# Substitutions in a nanobody against a metal-dependent transcriptional regulator

The target was a metal-dependent transcriptional regulator from Lachnoclostridium.

Target sequence: MEDYLEAIYCLQLQTGQVHSIDVAEYLKVSKPSVSGAMKALREKKLVVKEEDGVLHLTEEGKKLAEAVYEKHVFFQRMFTKLGVDEQVAGRDACLVEHAVSDEVFEKLKEKYSHVLENEDQ

Starting nanobody, numbered sequentially along the chain: QVQLQESGGGLVQAGGSLRLSCAASGRSISTAIMGWYRQAPGKERELVATIPPHGYPAYADSVRGRFTIARDNAKNTVYLQMNSLNPEDTAVYYCNAKVLSLETGEILDYWGQGTQVTVSS

Predicted starting complex, target first:
Amino acid sequence: MEDYLEAIYCLQLQTGQVHSIDVAEYLKVSKPSVSGAMKALREKKLVVKEEDGVLHLTEEGKKLAEAVYEKHVFFQRMFTKLGVDEQVAGRDACLVEHAVSDEVFEKLKEKYSHVLENEDQ
Amino acid sequence: QVQLQESGGGLVQAGGSLRLSCAASGRSISTAIMGWYRQAPGKERELVATIPPHGYPAYADSVRGRFTIARDNAKNTVYLQMNSLNPEDTAVYYCNAKVLSLETGEILDYWGQGTQVTVSS
């Protein structure tokens, strides 16, 4: 479910209007899978579907999406800085971003964000 | 700071192909959301293709099946392969990078200068 929230967030940054077909293409999943996920996310009040089919994150949905995206960027940069191969860094960042609790992540950010922010000017 | 330089534009006959390149400098684009946009005279800039740091590319309906976006993080470069071009593809094509600041949480936008693509009948 977090992957769907993150996809909507990232697509909104690019286009501003997001439909189910965009999400399906972005995640490379079927349209029925997106439809089922959107129903679940609407029931949790994380996503709203407008009458023209445009998807919007609710305030709570956006907060969750931003948190997941931030974790991804943090861990991918960390692994890359450690010298990990780019494909492995991206893949493992995608796995870790869902596993790390907010408490642990906040501590990691506090300690290391500045090191990861200004890499290679 | 990310600096983006597009190349590969030009004049091509309908049905032809072009490959655009966007070379990035100043920092790695491995955690950036990369995109290609275009703007025809008198029209608003529109998304053509986007590729996230993790996940699959997405495309505008008008180019799906004809255009392919790819990233090469080792060369810090993003490409747009354009096949089966038609006169409606005539536009200035812009490279875009969206970079998350881990210190502020803000999305920073970087744009290239653009490259002209002209498709003649």
């Amino acid at each position: 479910m977090e992957d769907y929230l993150e996809a909507i967030y990232c697509l909104q940054l690019q286009t501003g209007q997001v439909h189910s077909i965009d999400v399906a293409e972005y995640l490379k999943v079927s349209k029925p899978s997106v439809s089922g996920a959107m129903k679940a996310l609407r029931e949790k009040k994380l996503v709203v579907k407008e009458e023209d089919g445009v998807l919007h994150l609710t305030e709570e949905g956006k907060k969750l999406a931003e948190a997941v995206y931030e974790k991804h960027v943090f861990f991918q940069r960390m692994f890359t800085k450690l010298g990990v191969d780019e494909q492995v860094a991206g893949r493992d960042a995608c796995l870790v971003e869902h596993a790390v609790s907010d408490e642990v992540f906040e501590k990691l950010k506090e300690k290391y964000s500045h090191v990861l922010e200004n890499e290679d000017q | 700071q990310v600096q983006l330089q597009e190349s590969g534009g030009g004049l091509v006959q309908a049905g032809g192909s072009l490959r655009l390149s966007c070379a990035a400098s100043g920092r790695s684009i491995s955690t950036a959301i990369m995109g290609w946009y275009r703007q025809a005279p008198g029209k608003e800039r529109e998304l053509v293709a986007t590729i996230p740091p993790h996940g699959y590319p997405a495309y505008a309906d008008s180019v799906r099946g004809r255009f392919t976006i790819a990233r090469d993080n080792a060369k810090n470069t993003v490409y747009l392969q354009m096949n089966s071009l038609n006169p409606e593809d005539t536009a200035v094509y812009y490279c875009n990078a969206k970079v998350l600041s881990l210190e502020t949480g803000e999305i920073l936008d970087y744009w290239g200068q653009g490259t002209q693509v002209t498709v003649s009948s």

All structures and binding changes below came from computational predictions for each variant, and none was measured.

## 1. G55D

The G55D mutant was predicted to bind more tightly than the starting nanobody. In CDR2, G55 had only grazed target Y26, and D55 made no steady contact. Nearby, binder P52 shifted from target Y26 to Q14, while binder H54 and Y56 gained packing on target Y26 and L11, respectively. Hydrogen bonds from binder Y37 and H54 to the target were lost. Any benefit therefore seemed indirect, perhaps through a repositioned loop. This mutant became the parent sequence.

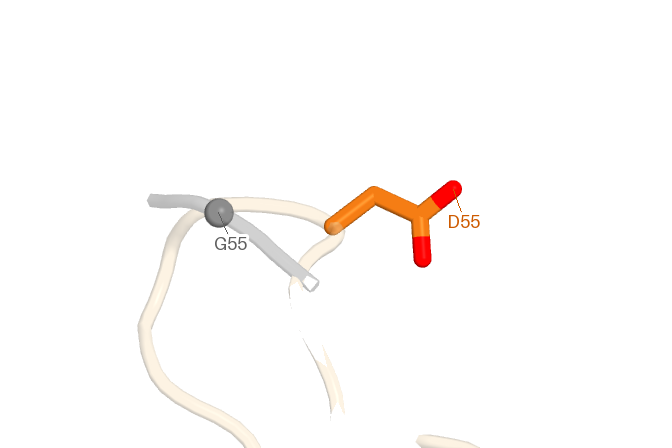
G55D with the old binder laid onto the new pose, the old side chain gray and the new one orange; target residues, blue in close-ups, were too distant to draw here. Here and below, any dashes link polar atoms that lie close in one sampled model; a bond that most other predictions lack is treated as absent in the text.

## 2. H54K and I107F

Predicted binding was weaker with H54K and I107F, and neither was kept. In CDR2, K54 packed against target Y26 as histidine had. In CDR3, F107 retained the contact with target L13 and also reached Y69. Binder R27 and L102 gained packing near the target's C-terminus, although L102 left target R77. These contacts did not clearly explain the decline.

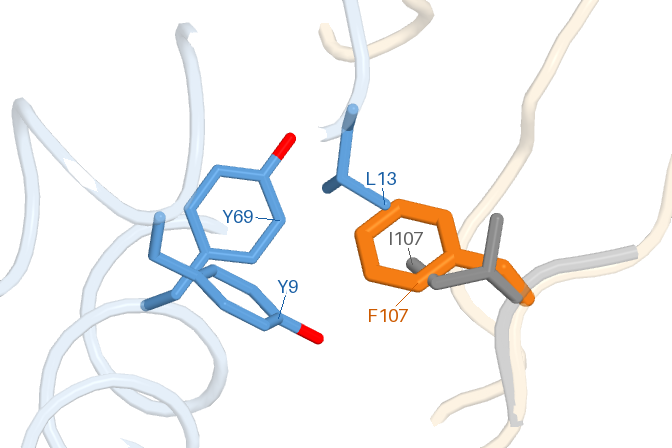
I107F with target Y9, L13 and Y69.

## 3. L100R and E103P

Together, L100R and E103P made predicted binding far weaker, so the parent sequence stood. In CDR3, L100 had rested against target Y69, E70 and V73, with its backbone hydrogen-bonded to R77, while binder E103 had touched target E117. The mutant could not be placed reliably. A charge in a largely hydrophobic site or a proline constraining the loop could have been responsible.

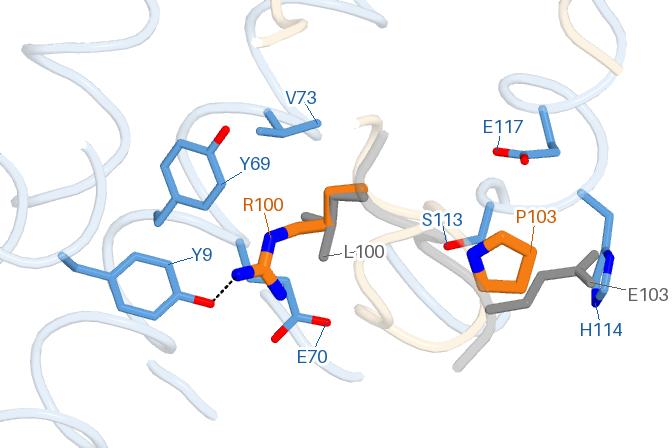
L100R and E103P with target Y9, Y69, E70, V73, S113, H114 and E117.

## 4. P52N and V99T

With P52N and V99T, the nanobody was predicted to bind more tightly. In CDR2, P52 had packed against target Q14, whereas N52 formed a hydrogen bond to target Y26, which a proline side chain cannot do. Position 99 in CDR3 only brushed target R77 before and after. The new bond was a plausible source of the gain, although this mutant could not separate the substitutions. Both entered the parent sequence.

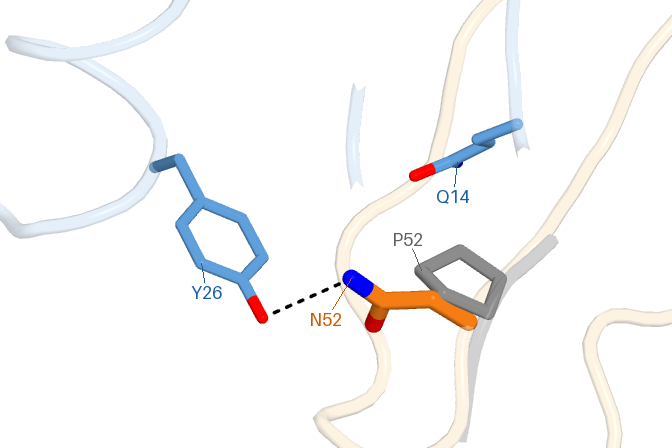
P52N with target Q14 and Y26.

## 5. E103V

E103V left predicted binding essentially unchanged. Valine lay against target H114 and E117 just as glutamate had, and the backbone of binder L102 gained a hydrogen bond to target S113. The negative charge at this CDR3 position appeared dispensable, but removing it brought no advantage, and E103 was retained.

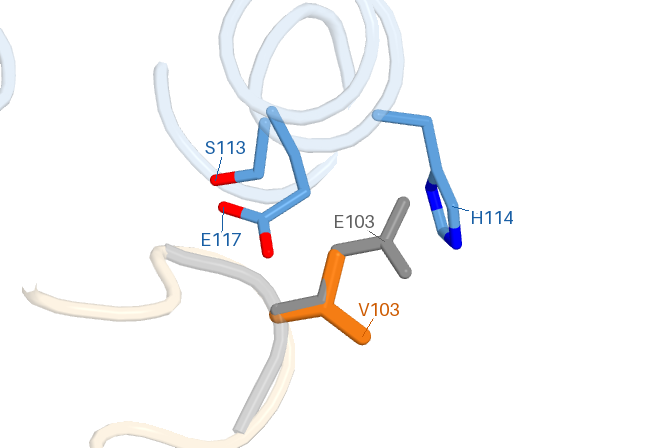
E103V with target S113, H114 and E117.

## 6. Y56M and L102V

The mutant carrying Y56M and L102V was predicted to bind about as tightly as the parent sequence. In CDR2, M56 preserved tyrosine's contacts with target L11, Q14, E25 and Y26 and added D22. In CDR3, V102 stayed on the hydrophobic patch of target V73, F74 and L116, adding packing on R77, S113 and E117. Losses elsewhere, including the hydrogen bond from binder T31 to target R77, may have offset these additions. Neither substitution was carried forward.

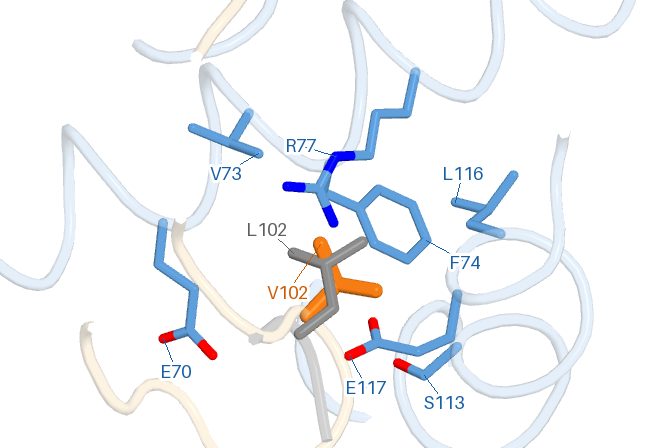
L102V with target E70, V73, F74, R77, S113, L116 and E117.

## 7. T50I and L102I

Predicted binding was far weaker after T50I and L102I, and the pair was dropped. In CDR2, T50 had packed against and hydrogen-bonded to target Q14, while binder L102 had covered target V73, F74 and L116. No trustworthy bound arrangement emerged for the mutant. Since position 102 had accepted valine, also β-branched, replacing the small, polar threonine seemed the likelier cause, though this was not tested alone.

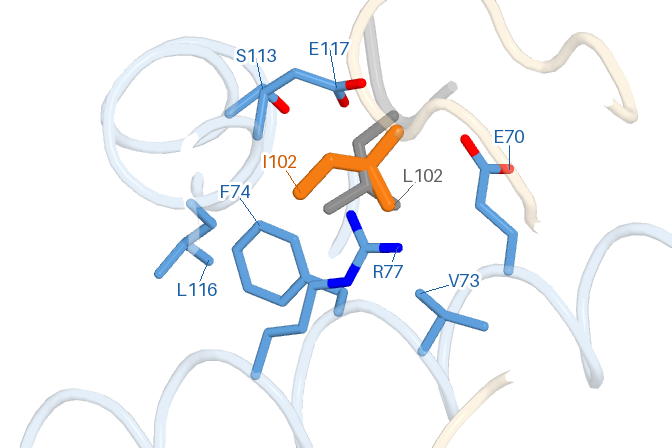
L102I with target E70, V73, F74, R77, S113, L116 and E117.

## 8. A58V and L100E

A58V with L100E gave a mutant predicted to bind far more weakly. In CDR2, V58 packed against target Q14 and T15, which alanine had scarcely reached. In CDR3, E100 lost leucine's contact with target V73 and brought a negative charge close to target E70. Repulsion and lost hydrophobic packing offered a likely explanation, although a cost from V58 could not be excluded. The parent sequence was unchanged.

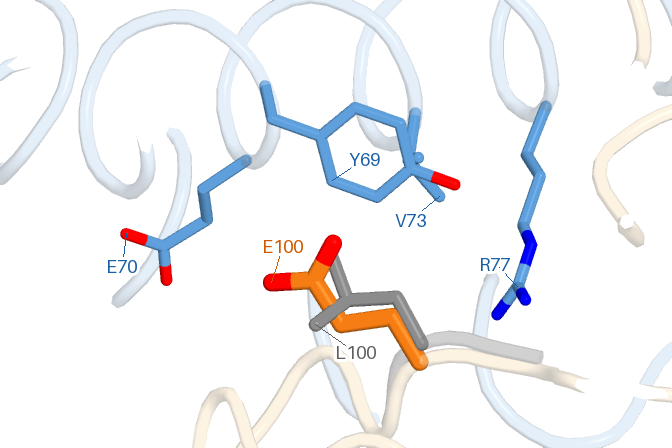
L100E with target Y69, E70, V73 and R77.

## 9. G26K and S30K

The CDR1 substitutions G26K and S30K made little difference to predicted binding. K26 lost glycine's glancing contact with target D120. K30, like serine, only skimmed target Q76, T80 and E86, and now also E119. Neither lysine formed a salt bridge with these acidic neighbours, which may explain the lack of benefit, and neither was kept.

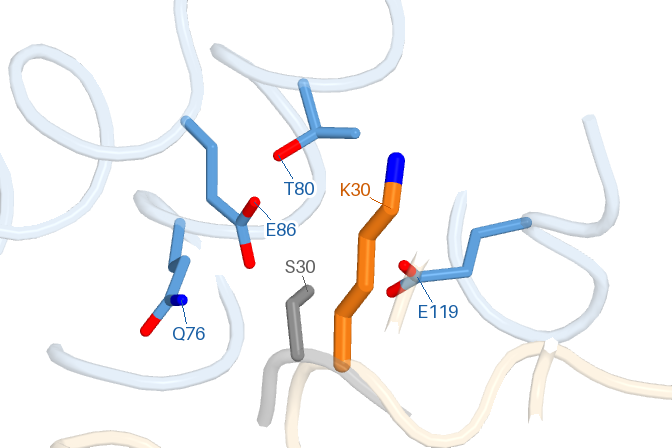
S30K with target Q76, T80, E86 and E119.

## 10. I33G and Y56R

Combining I33G and Y56R led to much weaker predicted binding. In CDR1, I33 had packed against target L13 and Q14, whereas glycine made no lasting contact. In CDR2, R56 remained on target Y26 and bonded to its backbone, but gave up tyrosine's packing on target L11 and E25. Both substitutions removed nonpolar contact around target Q14, so either could have contributed. Both were discarded.

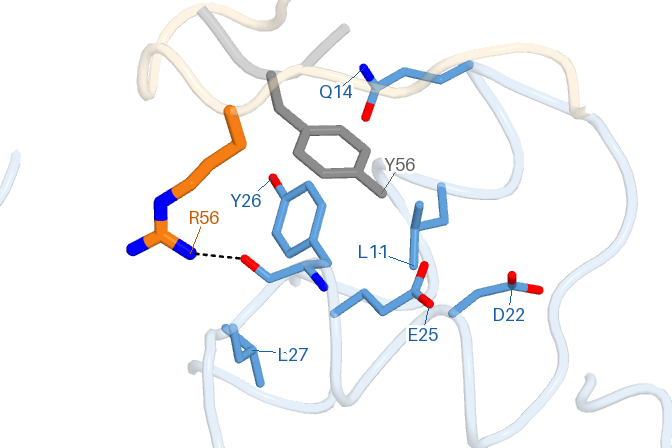
Y56R with target L11, Q14, D22, E25, Y26 and L27.

## 11. R27K and S30Y

Predicted binding held about level with R27K and S30Y. In CDR1, K27 lost arginine's packing and the backbone hydrogen bond to target D120, but kept the salt bridge to target E117 and remained near the like-charged R77. Binder Y30 spread over target Q76, R77, T80 and E119, hydrogen-bonding to the last. Gains and losses may have cancelled, or this edge of the interface may have mattered little. The parent sequence was retained.

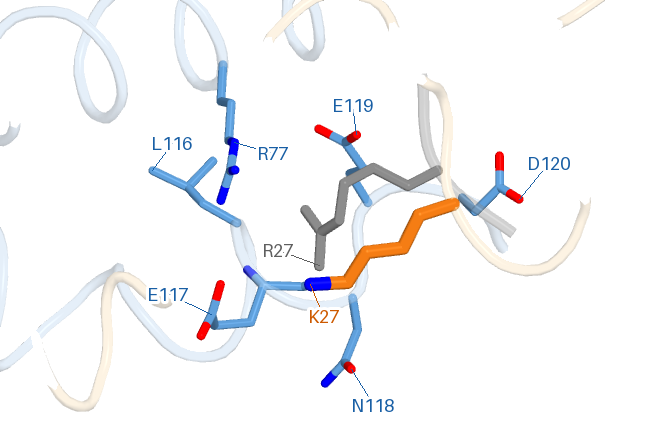
R27K with target R77, L116, E117, N118, E119 and D120.

## 12. L100I

The L100I mutant was predicted to bind more weakly and was set aside. Isoleucine still contacted target Y69, E70 and V73, but the backbone hydrogen bond to target R77 disappeared, as did packing between binder E103 and target H114. Branching closer to the backbone may have shifted CDR3, suggesting that shape mattered here as well as hydrophobicity.

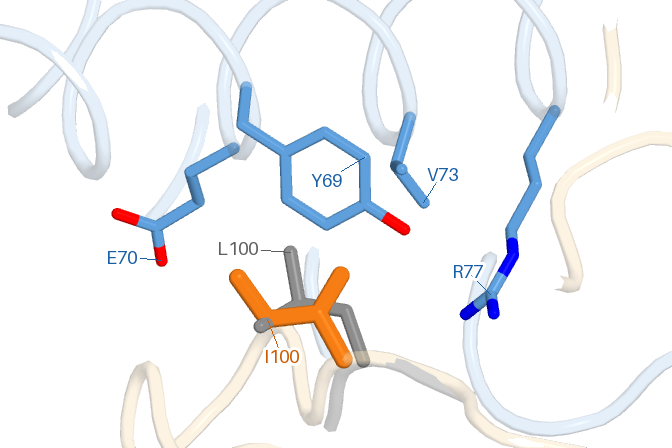
L100I with target Y69, E70, V73 and R77.

## 13. S101H

No appreciable change in predicted binding followed S101H. This CDR3 residue traded a hydrogen bond to target E117 for packing against it, and binder L102 regained contact with target R77. The exchange appeared roughly even, and serine stayed.

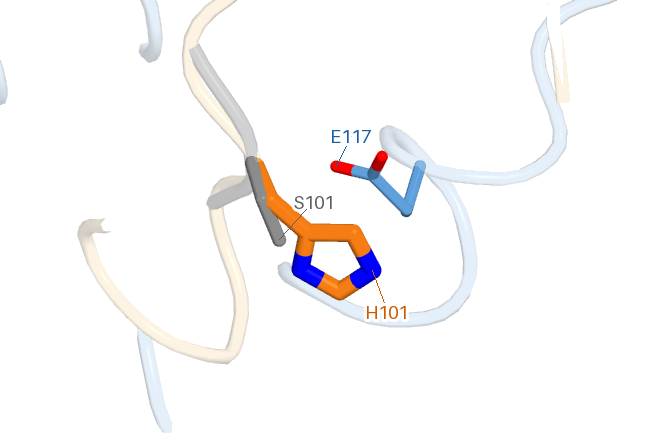
S101H with target E117.

## 14. P53L

Predicted binding was stronger with P53L. In CDR2, proline had made no steady target contact, whereas leucine reached target H72. Binder H54 also settled against H72, and binder L102 against target R77, while binder E103 left target H114. The longer nonpolar side chain probably filled unused space, and removing proline may have let the loop adjust. P53L joined the parent sequence.

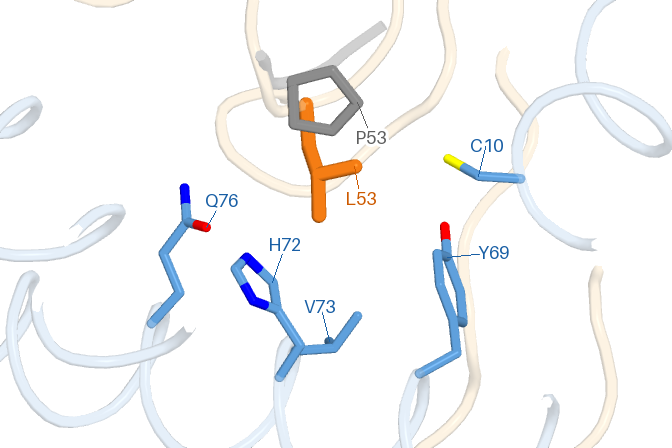
P53L with target C10, Y69, H72, V73 and Q76.

## 15. N52P and H54F

With N52P and H54F, the nanobody was predicted to bind more weakly. Restoring proline preserved packing on target Q14 but removed asparagine's hydrogen bonds to target Q14 and Y26. Binder F54 kept contact with target H72 and added Y26 and C94. The extra packing apparently did not make up for the lost bonds, consistent with mutant 4, although phenylalanine itself could have been unfavorable. Neither substitution was adopted.

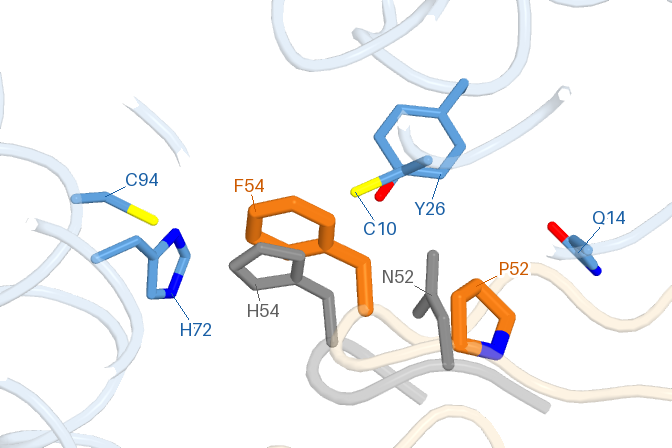
H54F and N52P with target C10, Q14, Y26, H72 and C94.

## Final design

The best design carried P52N, P53L, G55D and V99T. It was predicted to bind far more tightly than the starting nanobody, with a confidently modelled interface.

Final sequence: QVQLQESGGGLVQAGGSLRLSCAASGRSISTAIMGWYRQAPGKERELVATINLHDYPAYADSVRGRFTIARDNAKNTVYLQMNSLNPEDTAVYYCNAKTLSLETGEILDYWGQGTQVTVSS

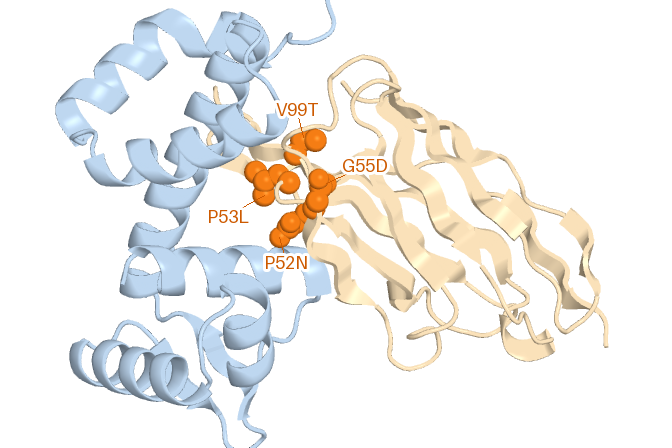
The whole final complex, with the target pale blue, the binder pale orange and side chains that differ from the start as orange spheres.

## What the predictions favored

In CDR3, the predictions favored leucine at position 100, against target Y69, E70 and V73, with its backbone bonded to R77. Every mutant replacing it had weaker predicted binding, even with isoleucine alone. A nonpolar residue at binder position 102 suited the patch around target F74 and L116.

Around target Q14 and Y26, the favored binder residues were the small hydrogen-bonding T50 and N52, flanked by hydrophobic I33 and a large, uncharged side chain at 56. Leucine at binder position 53 extended the interface to target H72, while aspartate at 55 seemed to help indirectly.

The changes to avoid, inferred from paired substitutions, were a charge at binder position 100, loss of hydrogen bonding at 50 or 52, and loss of nonpolar packing at 33 and 56. The substitutions tried at 26, 27, 30, 101 and 103 offered no gain, and added contacts alone did not ensure stronger predicted binding.